# Swapping residues in a minibinder against RaiA

The target is the ribosome-associated translation inhibitor RaiA from Denitromonas.

Target sequence: MMHVDIKSQGFEMTPALRNYTLQRLQSSLGRIRDRARHVSVHLSDENGPRGGVDKRCLVAIHIAGGAPVVIEDTREDMYSAIDRVSKRAMNSLMRRLSRTHARRGRESRRPVMDALANTDEPA

Starting binder: DDDDDDNGNMSSFAAFLKKHGTRLSRAIEAAKKDPSKLPELLRALLEILKEFRSKGWSEEQMSFLLTIIFYRLEDYLQ

Every structure and binding outcome here is a computed prediction, not a measurement.

## Step 1: S25→A/E60→S

Consider S25→A/E60→S. Relative to the starting design, predicted affinity is raised. In binder helix 3, E60 rested against target Q9; serine keeps that contact and adds hydrogen bonds to target H42 and the S8 backbone. In helix 1, A25 gives up serine's hydrogen bond to the target G66 backbone. The new bonds may outweigh that loss, though neither swap is tested alone. This variant becomes the reference, the design to beat.

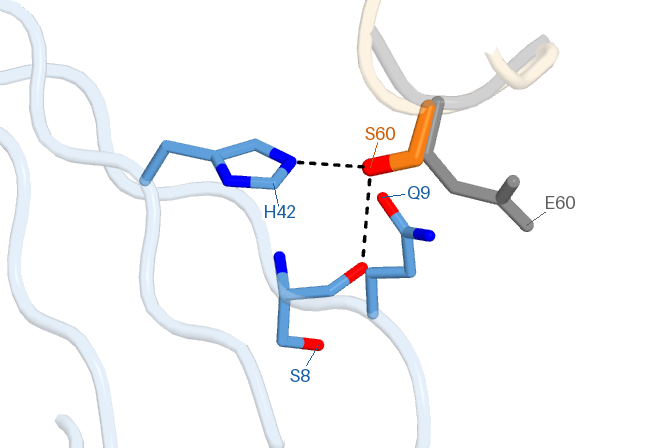
E60→S beside target S8, Q9 and H42, with the old side chain gray, the new one orange and target residues blue. Throughout, dashed lines are the polar contacts of just the one model drawn; the text counts only contacts that most of the models share.

## Step 2: A14→L/A25→G

Upon A14→L/A25→G, the complex is predicted to form less readily. In helix 1, L14 still meets target E72, but G25 loses alanine's faint contact with target G66. The binder shifts, and its S11 loses both hydrogen bonds to E72. Added bulk at 14 or a helix loosened by glycine could be responsible.

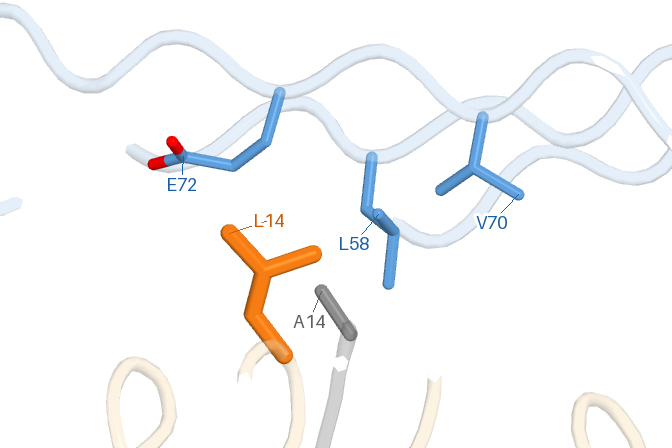
A14→L with target L58, V70 and E72.

## Step 3: Y71→L

The Y71→L variant is predicted to bind more tightly than the reference. Tyrosine in helix 3 lay against target H38; leucine reaches both H38 and H62. Binder F64 also gains target A60, while binder T67 leaves target D5. A non-aromatic side chain may settle more easily here. L71 is carried forward.

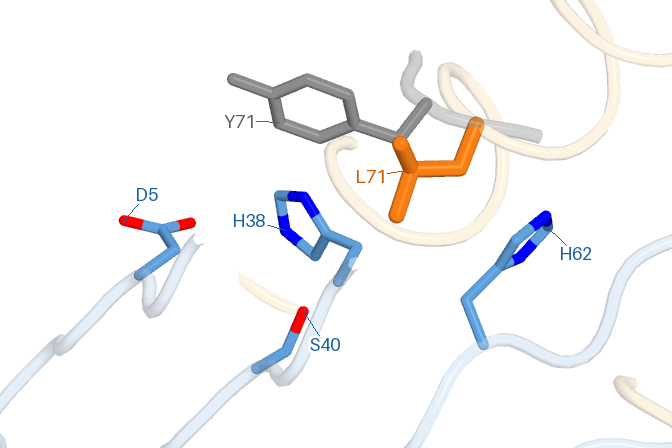
Y71→L with target D5, H38, S40 and H62.

## Step 4: A14→V/L71→Y

With A14→V/L71→Y, predicted affinity falls sharply. V14 adds target L58 to its E72 contact, but binder L17 loses L58 and binder S11 loses its backbone hydrogen bond to E72. Y71 gives up target H62. Restoring tyrosine undoes the previous gain, and branched valine may also crowd its neighbors.

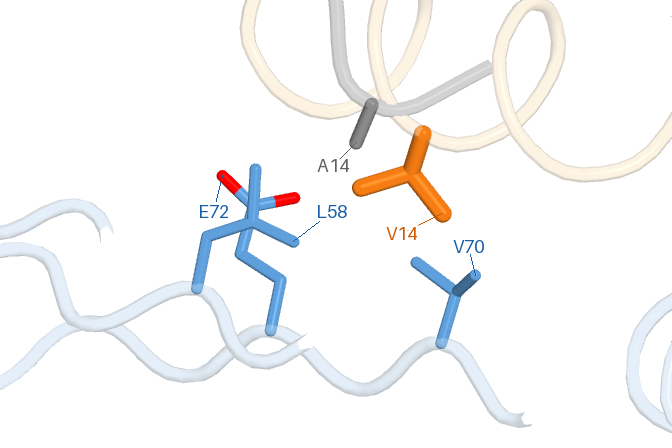
A14→V with target L58, V70 and E72.

## Step 5: G21→P

Upon G21→P, the modelled complex forms far less readily. Glycine only grazed target P68, whereas proline sits against it. The added contact does not explain the drop; proline, which lacks a backbone NH, may distort helix 1 or take up room the target needs.

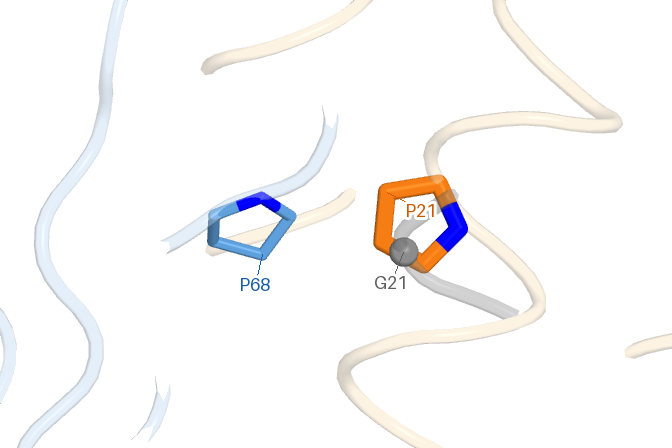
G21→P beside target P68.

## Step 6: T22→K/S60→E

The T22→K/S60→E variant is expected to bind much less tightly. K22 in helix 1 keeps threonine's contact with target A67. E60, however, loses serine's hydrogen bonds to target Q9 and H42, and binder Q61 leaves H42. This suggests a preference for a short polar residue at 60, although lysine may share the blame.

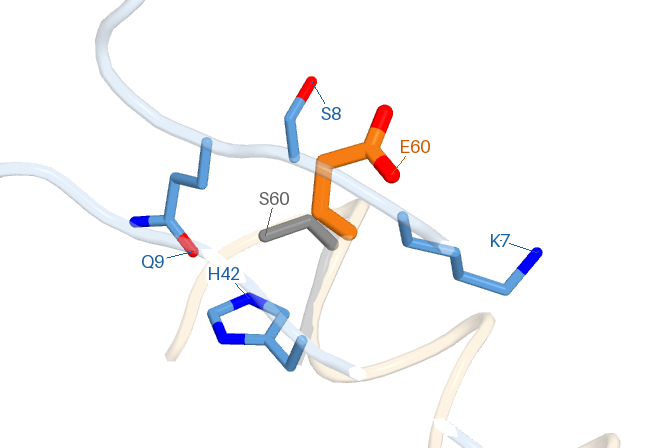
S60→E with target K7, S8, Q9 and H42.

## Step 7: S63→Q/T67→K

Consider S63→Q/T67→K, both in helix 3. Predicted affinity is lowered. Q63 lies against target K7 as serine did, while K67, like threonine, only brushes target D5 and S40 and forms no salt bridge. Binder F64 loses K7 and binder Q61 loses target H42, so the longer side chains may disturb neighboring packing.

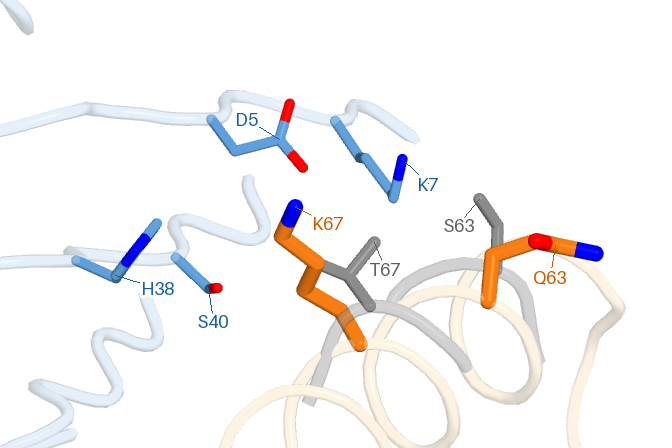
S63→Q/T67→K with target D5, K7, H38 and S40.

## Step 8: T22→R/I28→V

Upon T22→R/I28→V, the complex is predicted to form more readily. R22 rests on target A67 just as threonine did, and neither residue at binder position 28 steadily touches the target. Binder I68 gains target A60, but the contacts do not reveal which swap helps. Both enter the reference.

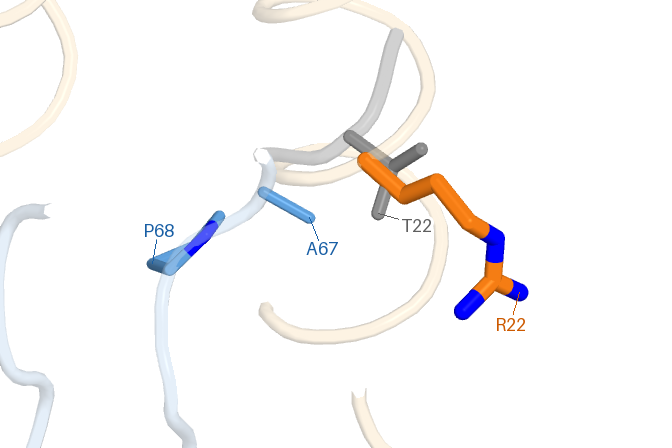
T22→R with target A67 and P68.

## Step 9: N7→A

The N7→A variant is predicted to bind about as tightly as the reference. Asparagine, in the binder's N-terminal loop, only skimmed target R88, and alanine makes no lasting contact. Little seems to depend on this side chain, and the swap is not kept.

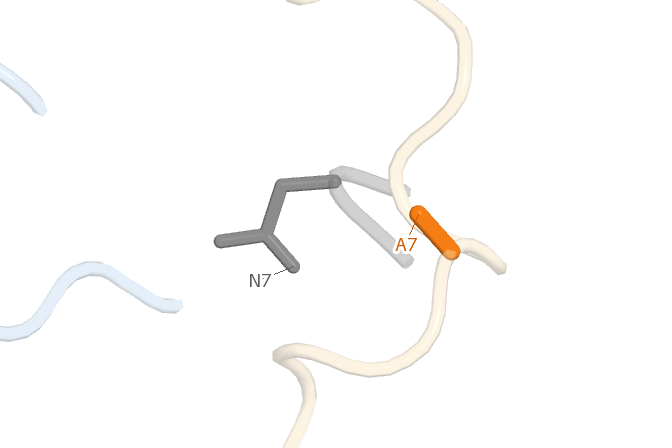
N7→A, with the old binder laid onto the new pose and no target residue close enough to draw.

## Step 10: L71→K

With L71→K, predicted affinity is essentially unchanged. Lysine keeps target H38 but loses H62, so leucine's H62 contact appears dispensable. Lysine's hydrocarbon stem may stand in for leucine against H38. The reference keeps L71.

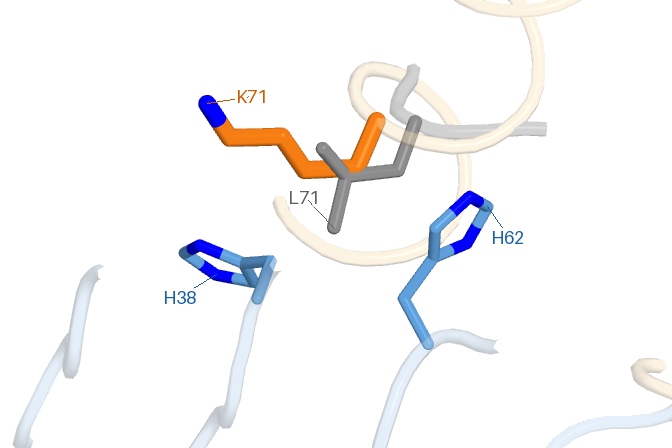
L71→K with target H38 and H62.

## Step 11: S11→N/S58→P

Upon S11→N/S58→P, the modelled complex forms much less readily. Both positions lie in binder loops. S11 held target E72 through backbone and side-chain hydrogen bonds, and asparagine keeps neither. P58 touches target Q9 but cannot make serine's hydrogen bond to it. Losing either polar anchor, or both, could explain the drop.

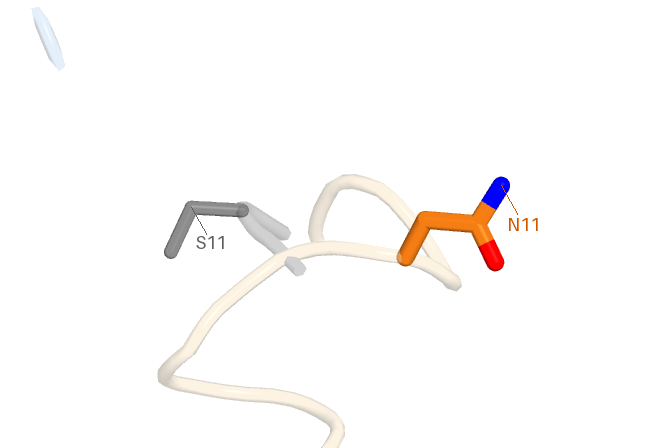
S11→N, with the old binder laid onto the new pose and no target residue near enough to show.

## Step 12: A14→K

The A14→K variant is expected to bind less tightly. Lysine keeps target E72 and adds V70, yet forms no salt bridge with the glutamate, and binder R22 loses target A67. This isolated swap agrees with the paired leucine and valine swaps: position 14 seems to prefer a small side chain.

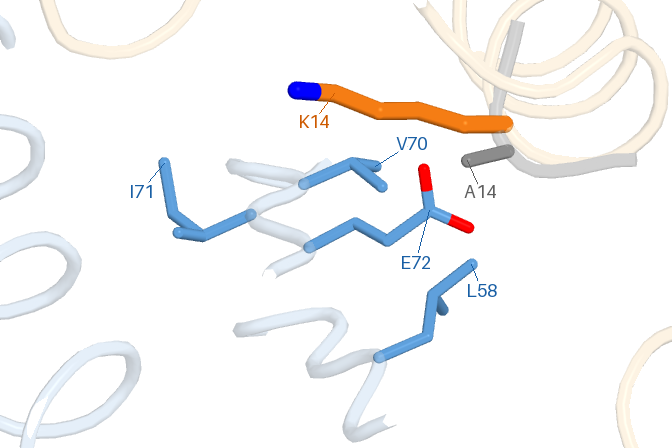
A14→K with target L58, V70, I71 and E72.

## Step 13: D2→E/D5→E

Consider D2→E/D5→E in the binder's acidic tail. Predicted affinity hardly moves. Binder D2 lay against target R96, and binder D5 made a hydrogen bond to target S92 and a salt bridge to R95. The glutamates manage only a glancing contact, from E2 to R95. Those specific pairings look expendable, at least with the charge preserved. The aspartates stay.

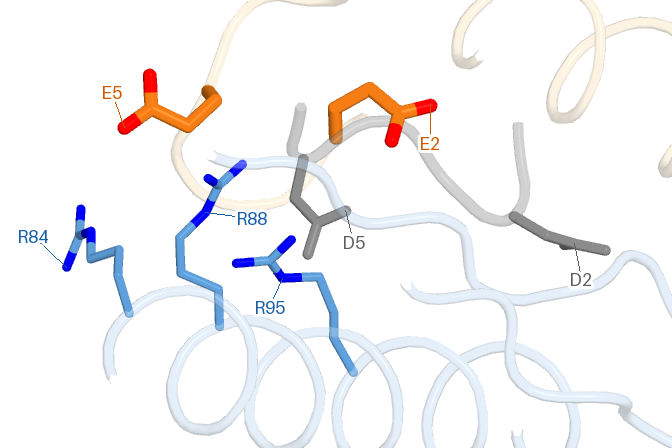
D2→E/D5→E with target R84, R88 and R95, the old binder laid onto the new pose.

## Step 14: D6→H

Upon D6→H, the complex is predicted to form about as readily. Binder D6 made a salt bridge with target R88 in the starting design but only grazes it in the reference, so histidine, with no steady contact, has little to lose. The reference is unchanged.

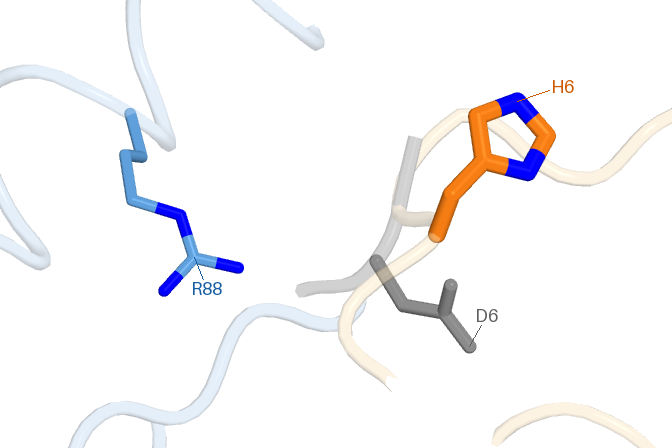
D6→H beside target R88.

## Step 15: G21→F

The G21→F variant is predicted to bind far less tightly. Phenylalanine presses on target P68, which glycine scarcely reached, while binder R22 loses target A67 and binder R72 loses its packing against target H62. Since proline also fared badly, helix 1 probably passes too close to this target loop to accommodate either ring.

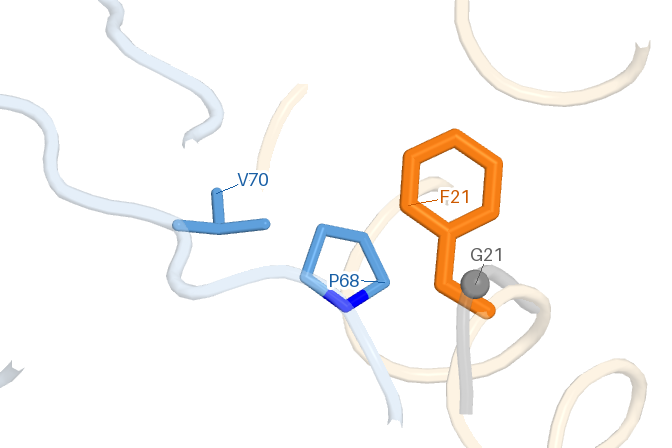
G21→F with target P68 and V70.

## Step 16: D3→Q/F13→E

With D3→Q/F13→E, predicted affinity is lowered. Q3 loses the tail's faint contacts with target S92 and R99. In helix 1, E13 still touches target L58 and adds a salt bridge to R56, but binder A14, L17 and K18 lose target E72, L58 and V70, respectively. A charge may be a poor substitute for phenylalanine beside hydrophobic L58, though the two swaps are not separated.

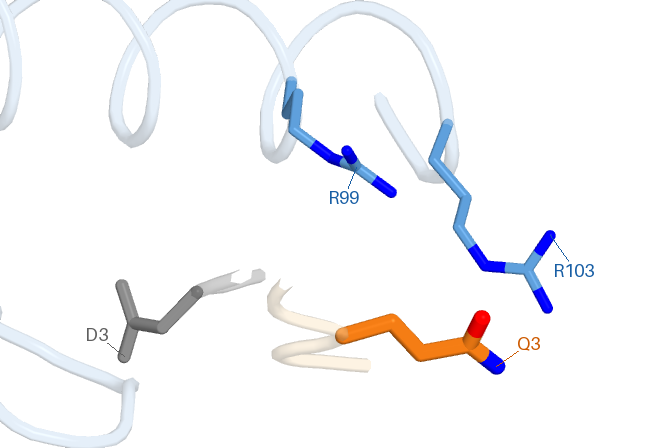
D3→Q with target R99 and R103, the old binder laid onto the new pose.

## Step 17: R22→T/A25→S

Upon R22→T/A25→S, which restores two starting residues, the modelled complex forms less readily. T22 has only slight contact with target A67, and position 25 moves from target G66 to A67. Binder E29 loses target G65. Arginine and alanine together seem to seat helix 1 better along this loop.

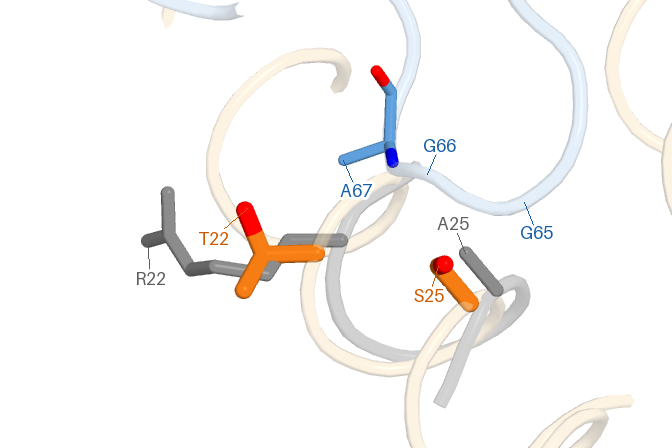
R22→T/A25→S with target G65, G66 and A67.

## Step 18: F64→W

The F64→W variant is expected to bind much less tightly. In helix 3, phenylalanine lies across target K7, S40, V41, H42, L58 and A60. Tryptophan keeps all but K7 and adds a hydrogen bond to S40, yet binder L17, A25 and S63 lose target L58, G66 and K7, respectively. The larger ring may wedge the surrounding surfaces apart.

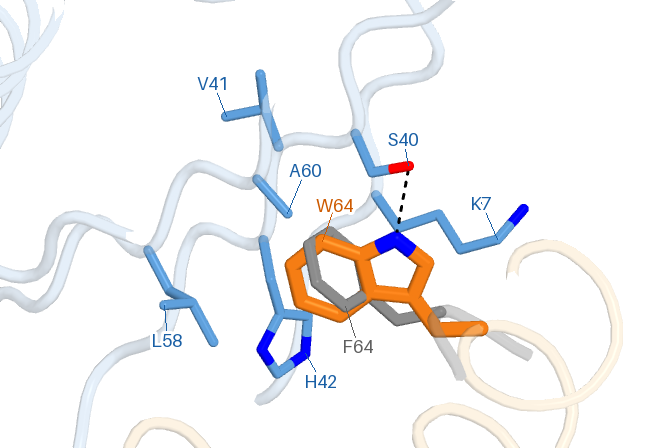
F64→W with target K7, S40, V41, H42, L58 and A60.

## The resulting design

The best design is the reference from step 8, carrying T22→R/S25→A/I28→V/E60→S/Y71→L. It is predicted to bind far better than the starting design, with a confidently modelled interface.

Final binder: DDDDDDNGNMSSFAAFLKKHGRRLARAVEAAKKDPSKLPELLRALLEILKEFRSKGWSESQMSFLLTIIFLRLEDYLQ

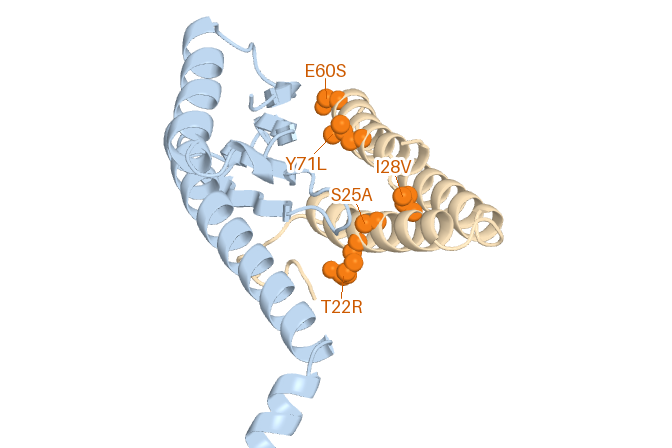
The final complex, with the target pale blue, the binder pale orange and side chains that differ from the start as orange spheres.

## What RaiA wants from a binder

The predictions favor two helices fitted closely against the target's strands and its G65–P68 loop. Binder F64 covers the strands around target S40, H42 and L58, where phenylalanine suits and tryptophan does not. Binder F13 and L17 add hydrophobic packing on L58. At binder position 71, beside target H38, leucine is preferred to tyrosine, and lysine does about as well as leucine.

Along helix 1, the predictions favor alanine at 14 and glycine at 21, with R22 and A25 against the target loop. Serines supply the polar anchors: binder S11 to target E72, S58 to Q9, and S60 to Q9 and H42. Support for positions 11, 13, 22, 25, 58 and 60 comes only from paired swaps. The acidic tail reaches the target's arginine-rich helix, but its individual contacts appear to matter little.

The changes to avoid, on these predictions, are added bulk at binder positions 14, 21 and 64, lengthening 63 and 67 together, and giving up the serine hydrogen bonds. A new contact is worth little if it displaces those around it.